Mutations in a minibinder designed against Clostridium Cas2

The target was the CRISPR-associated protein Cas2 from Clostridium, or possibly one domain of it: MNVYLITYHLDHHQHDENDNLSRKIKSLGSWGHVMPSAWIVTTSMTSEEIKSSIETVIEANTLFFISKITPDHAGFLHKGALPWISECVNKDSESSDS

The starting design was an 88-residue minibinder: SNYNKFRMGPPQKDDDIEIKVEELDNGEYLVKITVNGKTVTVKFKDVEKGLEKLLKKLLKKLSEEELKKYKKPAEELIETAKRVLKKQ

This is the structural model for those sequences.
């Protein structure tokens, strides 16, 4: 399992694209919606597979970015979000022996 | 709006299960869980007691068929909320 940040830019008039993208993101894995245009997802998919999936529901020129989250991250988010991200990343890297 | 709050949930296909967490100015939490279009909300300061109350209210609102499908995922989601709010 990998943990990804998915972020994008949609104008306020792109309501249908935003709804379709949100539904797609929620289907990829356990998810957190942490900023208006930023999501954290835990999935076995690669970033290229996520990219291909997202491209089925957005217009060709829509900007988006997908990056794997590591234990080295920081931010200021709403209450609970950073501990949740940390839990996702640590659970993904944990083994029974250590 | 919903985009300005922390929301999380398990993988979704056709069903909507998610939890929304908001910290109020007075240090209390306002937490809402939605399962299959049914919403339950609790306001609390004590994370453990408040989220147990949220679970209890949710389970009373669900039908027998909804309980079979959603009880375990909802319990897991509420348990996750307990952990992450205690770490803050």

The site comprised a target strand from Ser30 to Val34, a helix bearing Lys26, and a loop and helix from His78 to Glu87. Binder Arg7 and Gly9 paired with the strand through backbone hydrogen bonds, while the binder's second helix lay against the stretch from target Lys79 to Glu87. All structures were modeled, and every statement about binding is a prediction drawn from them, not a measurement. Each mutant was made from, and compared with, the best binder so far, called the incumbent.

The first mutant changed phenylalanine 6 to glutamine and glutamate 23 to tyrosine. Phe6, in a loop, had nestled against target Val34, Gly80, Ala81 and Trp84, and Glu23, on the second strand, had formed a salt bridge with target Lys79. Predicted affinity stood far below the incumbent's. No reliable bound arrangement emerged, and the loss of nonpolar packing, the charge pair or both could have been responsible.

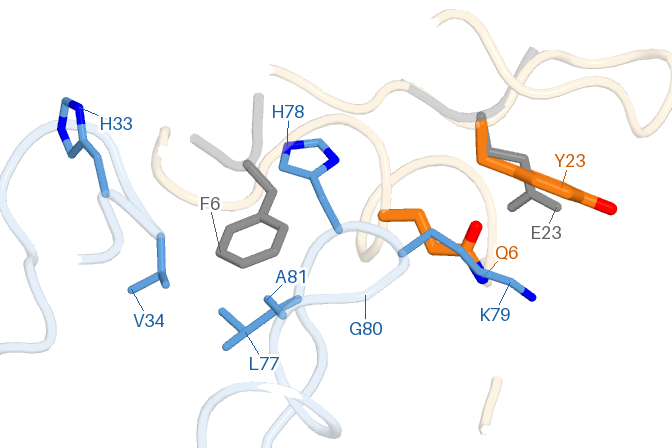
Phenylalanine 6 to glutamine and glutamate 23 to tyrosine, overlaid on the earlier pose, with old side chains gray, new ones orange and target residues, including Val34, Lys79 and Ala81, blue. These views use one predicted model apiece and draw its polar contacts as dashes; some don't hold up in repeat predictions, and the text doesn't count them.

Arginine 83 to serine altered a second-helix residue that had formed a salt bridge with target Glu87. Computed affinity fell. Ser83 still hydrogen-bonded to that glutamate, but a short, neutral side chain was probably a poor substitute for an opposite charge.

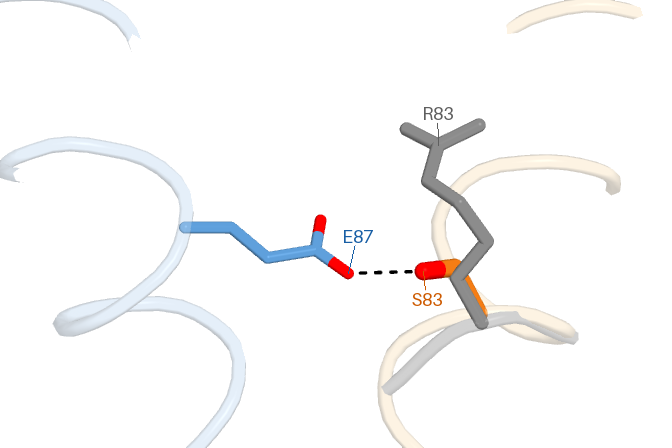
Arginine 83 to serine, with target Glu87.

Phenylalanine 6 to valine replaced the ring that had met target Val34, Gly80, Ala81 and Trp84. It shifted predicted binding very unfavorably, and the binder could not be placed with confidence. Nonpolar character alone seemed insufficient, perhaps because valine was too short to span the patch.

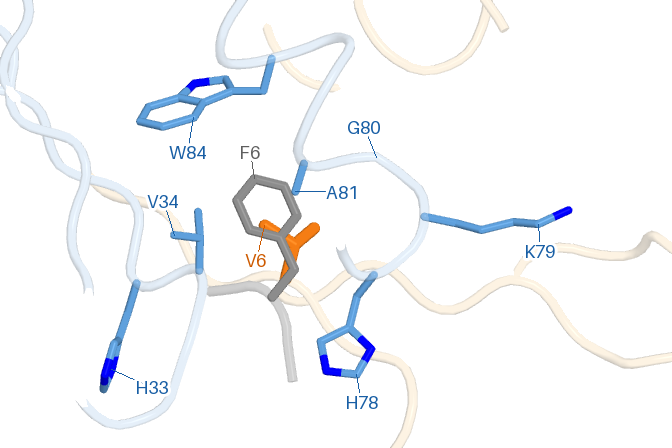
Phenylalanine 6 to valine, near target Val34, Ala81 and Trp84.

Arginine 7 to lysine was combined with glutamate 18 to alanine. Arg7, on the first strand, had touched target Trp31 and His33, while Glu18, on the second, had touched target Trp31 and paired with the charge of target Lys26. This mutant was predicted to be a weaker binder than the incumbent. Lys7 kept the backbone pairing but lost the packing and additional hydrogen bond to target His33, and Ala18 retained only the tryptophan contact. Either loss could have contributed.

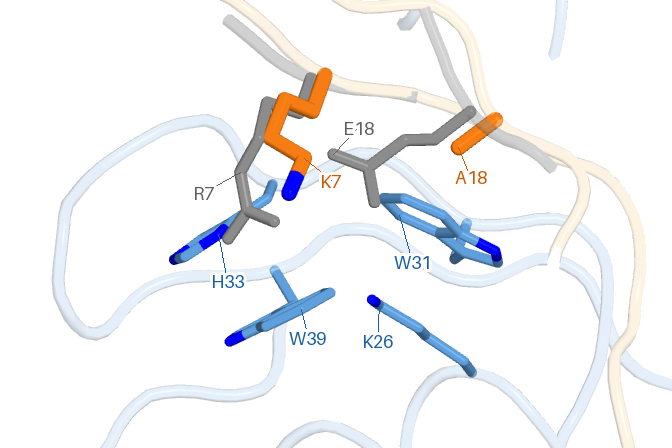
Arginine 7 to lysine and glutamate 18 to alanine, near target Lys26, Trp31 and His33.

Proline 10 to isoleucine changed a loop residue whose backbone had hydrogen-bonded to target Trp31. Modeled affinity stood about level with the incumbent's, and the mutation was not kept. Ile10 only grazed target Ser30 and Trp31, and backbone bonds to target Lys26 and His78 disappeared. New polar contacts with target Lys79 and Glu87 may have compensated.

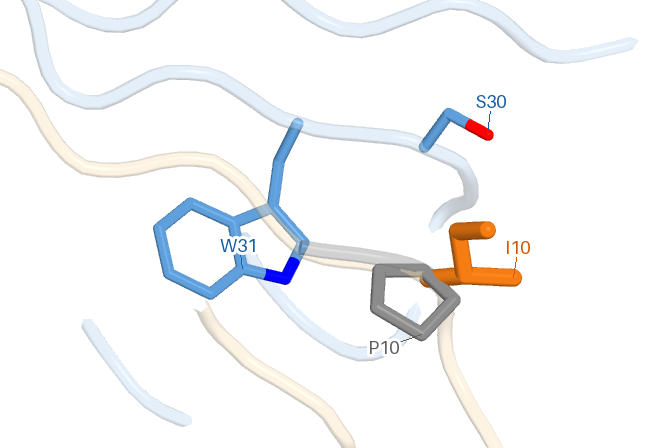
Proline 10 to isoleucine, with target Ser30 and Trp31.

Phenylalanine 6 to tyrosine added a hydroxyl to the ring lying among target Val34, Gly80, Ala81 and Trp84. Predicted affinity fell sharply, and the model gave no dependable complex. The patch may have lacked either room for the hydroxyl or a hydrogen-bonding partner for it.

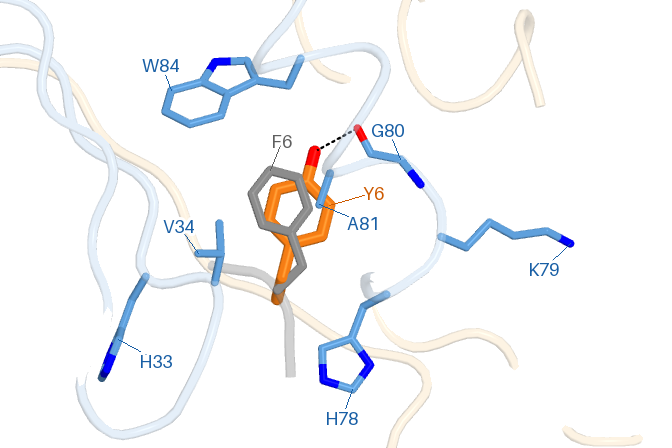
Phenylalanine 6 to tyrosine, near target Val34, Gly80, Ala81 and Trp84.

Lysine 5 to threonine came with arginine 7 to glutamine. Loop residue Lys5 had only brushed target His33 and His78, whereas Arg7 had rested on target Trp31 and His33. The pair left computed binding about where it was and was not adopted. Thr5 remained peripheral, and Gln7 kept the backbone pairing and tryptophan contact but lost its other histidine contacts. Removing a positive charge near target Lys26 may have offset this, as may a new salt bridge from binder Lys87 to target Glu87.

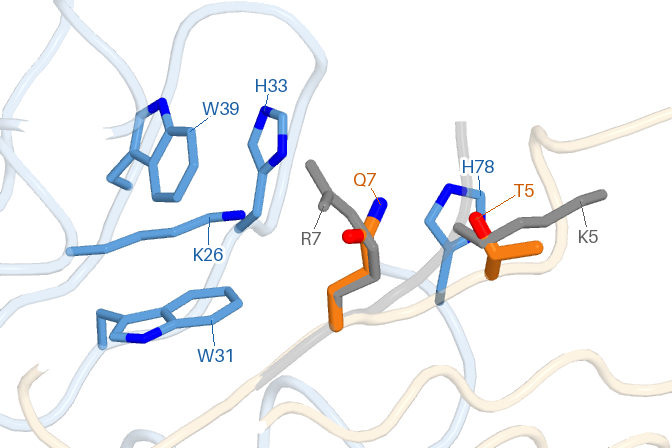
Arginine 7 to glutamine and lysine 5 to threonine, near target Lys26, Trp31, His33 and His78.

Phenylalanine 6 to serine and glutamate 23 to tryptophan replaced the ring beside target Val34 and Trp84 and the acidic partner of target Lys79. The mutant was expected to be a far weaker binder than the incumbent. Its position on the target was uncertain. Given the single mutants at position 6, the small, polar serine could have sufficed to explain this, although its effect was not isolated.

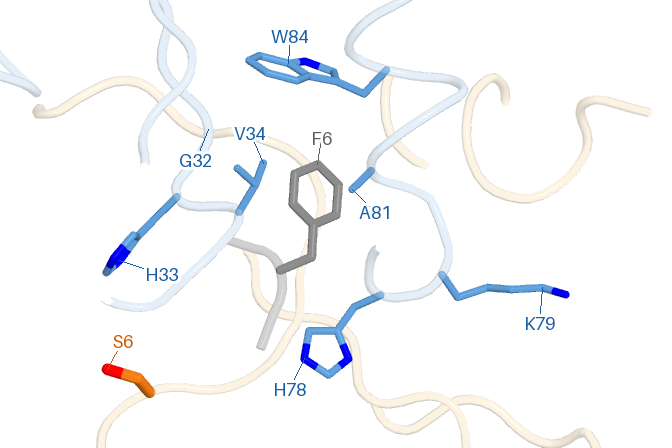
Phenylalanine 6 to serine, overlaid on the earlier pose, near target Val34, Ala81 and Trp84.

Tyrosine 3 to histidine altered a loop residue that had leaned on target His33 and Pro36. Predicted affinity stood roughly level with that of the starting design, which remained the incumbent. His3 made no lasting contact with the target, suggesting that the tyrosine's packing had contributed little.

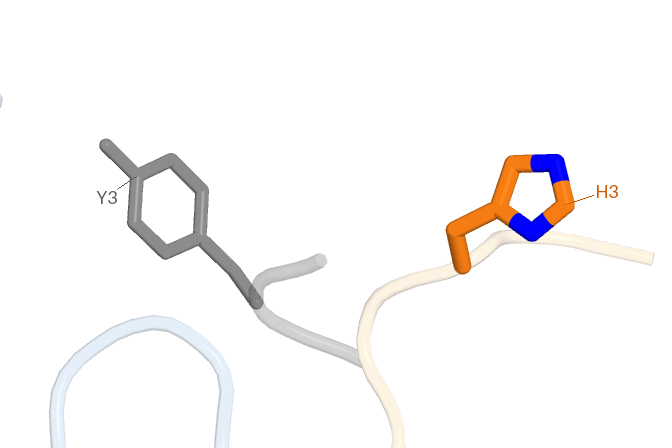
Tyrosine 3 to histidine, with the old binder overlaid on the new pose.

Methionine 8 to phenylalanine modified a first-strand residue that had touched target Trp84. Computed affinity rose greatly, and the mutant became the incumbent. Phe8 met the same tryptophan, where a rigid aromatic ring probably fitted better than a flexible chain. Binder Asn4 and Lys5 also gained contacts with target His78, while binder Glu23 lost its salt bridge to target Lys79.

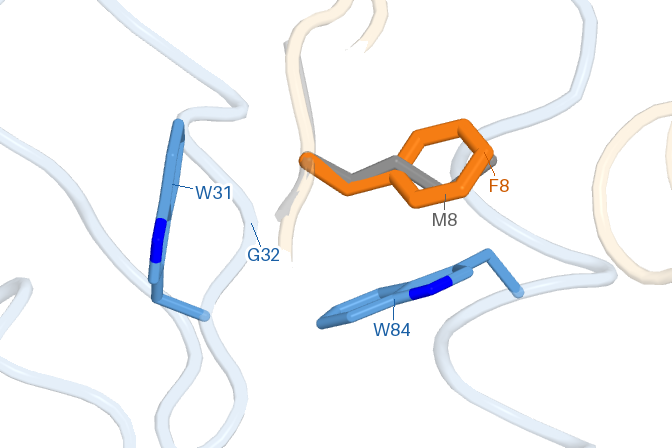
Methionine 8 to phenylalanine, with target Trp31, Gly32 and Trp84.

With Phe8 in place, tyrosine 3 to histidine was paired with glutamate 23 to tryptophan. In this incumbent, Tyr3 had made a backbone hydrogen bond to target His78, and Glu23 had lain against target Lys79. The mutations shifted modeled binding strongly for the worse. His3 bonded to the backbone of target Lys79 and Trp23 met target Lys79 and Gly80, but binder Tyr29 and Val84 lost their packing on target Lys79 and Pro83, respectively. The bulky tryptophan may have displaced these contacts, though histidine had been tested alone only in the starting design.

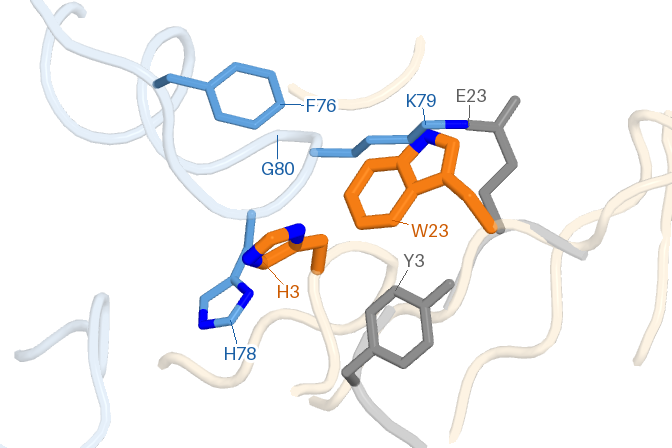
Tyrosine 3 to histidine and glutamate 23 to tryptophan, with the old binder overlaid on the new pose, near target His78, Lys79 and Gly80.

Arginine 7 to lysine was next joined by valine 84 to proline. Arg7 had contacted target Trp31 and His33, and Val84, in the second helix, had sat against target Gly80, Pro83 and Trp84. Carrying both, the binder was predicted to be far weaker than the incumbent, and no trustworthy pose was found. Because an earlier Lys7 mutant had kept its pose, the likelier cause was proline, which lacks the backbone hydrogen needed for helical bonding.

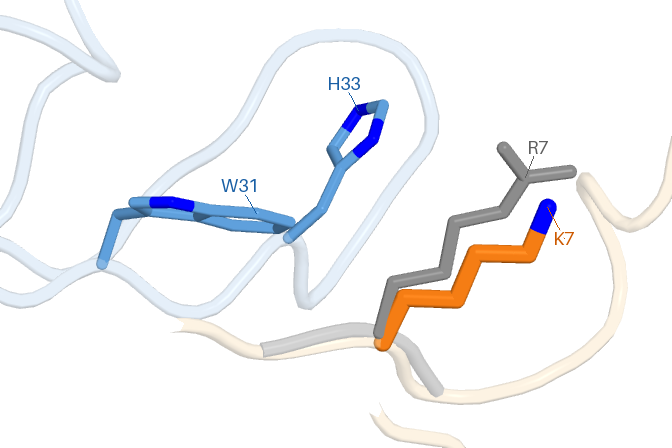
Arginine 7 to lysine, with target Trp31 and His33.

Arginine 7 to asparagine accompanied glutamine 12 to tryptophan. Arg7 had covered target Trp31 and His33, and loop residue Gln12 had touched target Lys26 and bonded to its backbone. Expected affinity stood below the incumbent's. Trp12 kept those contacts and reached target Arg23, but Asn7 no longer packed against target His33, and binder residues 3 to 5 lost contacts with target His78. The losses may have outweighed the added packing, with neither mutation separately accountable.

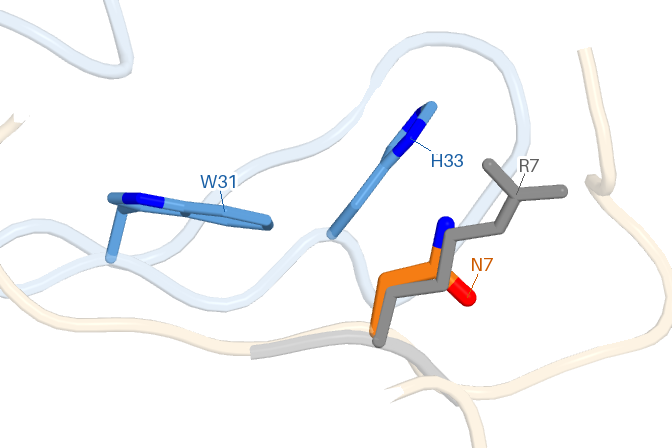
Arginine 7 to asparagine, with target Trp31 and His33.

Tyrosine 3 to proline and glutamine 12 to threonine changed loop residues whose backbones had bonded to target His78 and Lys26, respectively. Predicted affinity rose, and both mutations were carried forward. Pro3 scarcely reached the target, while Thr12 kept the lysine contacts and added a backbone bond to target Ser27. Binder Asp15 also gained packing and a salt bridge with target Lys26. A better-seated loop around position 12 was plausible, but the proline might also have contributed.

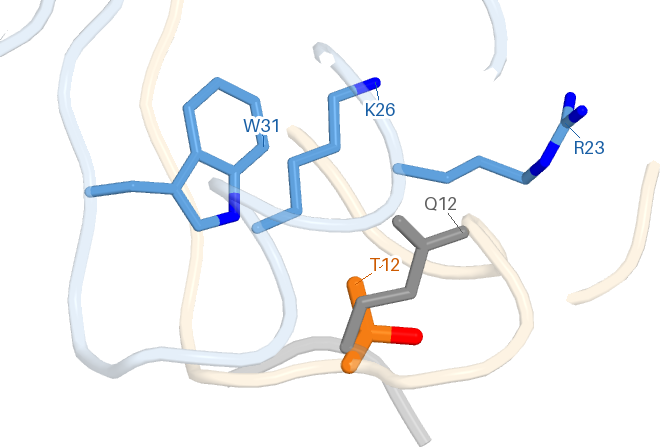
Glutamine 12 to threonine, with target Arg23, Lys26 and Trp31.

Phenylalanine 6 to leucine was made together with arginine 7 to lysine. Phe6 had spanned target Val34, Gly80, Ala81 and Trp84, and Arg7 had engaged target Trp31 and His33. The pair shifted computed binding unfavorably. Leu6 reached only target Gly80 and Ala81, and Lys7 lacked the additional hydrogen bond to target His33. Leucine appeared to fill the patch only partly, although the two effects could not be separated.

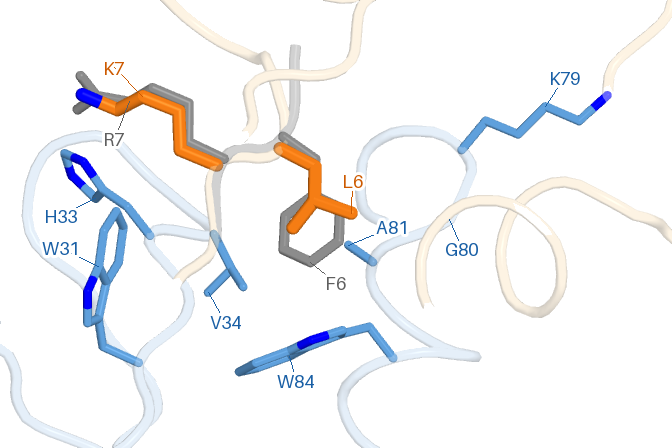
Phenylalanine 6 to leucine and arginine 7 to lysine, near target Trp31, His33, Val34 and Trp84.

Proline 3 to aspartate was combined with aspartate 15 to asparagine, both in loops. Pro3 had skimmed target His78, and Asp15 had formed a salt bridge with target Lys26. The mutant was predicted to be a stronger binder and became the incumbent. Asp3 made only glancing contact with target His33, while Asn15 stayed against the lysine with a hydrogen bond in place of the salt bridge. These contacts did not explain the gain.

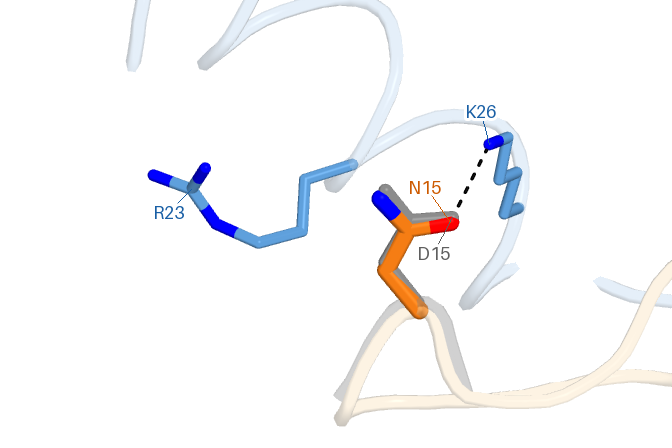
Aspartate 15 to asparagine, with target Arg23 and Lys26.

This mutant was the best design overall, with predicted binding far better than at the start and a confidently modeled interface. It differed from the starting design by Asp3, Phe8, Thr12 and Asn15: SNDNKFRFGPPTKDNDIEIKVEELDNGEYLVKITVNGKTVTVKFKDVEKGLEKLLKKLLKKLSEEELKKYKKPAEELIETAKRVLKKQ

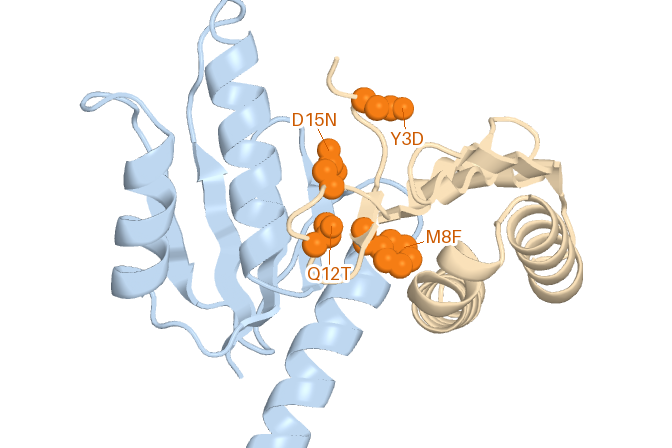
The final complex, with the target pale blue, the binder pale orange and side chains that differ from the start as orange spheres.

Overall, the predictions favored a binder that paired its backbone with target Trp31 and His33 and set nonpolar side chains around target Trp84. Phenylalanine was preferred at binder position 6, where every mutant with a smaller or more polar residue fared worse, and at position 8, where it alone gave a large gain. Binder Arg83 was favored over serine opposite target Glu87. On the less direct evidence of paired mutations, the predictions also favored polar partners for target Lys26 (binder Thr12, Asn15 and Glu18) and arginine, or possibly glutamine, at binder position 7. Binder positions 3, 5 and 10 tolerated the changes tried, apart from His3 when paired with Trp23. The changes to avoid were shrinking or hydroxylating binder Phe6, removing the charge at position 83 and, less certainly, placing tryptophan at position 23 or replacing the helical Val84 with proline.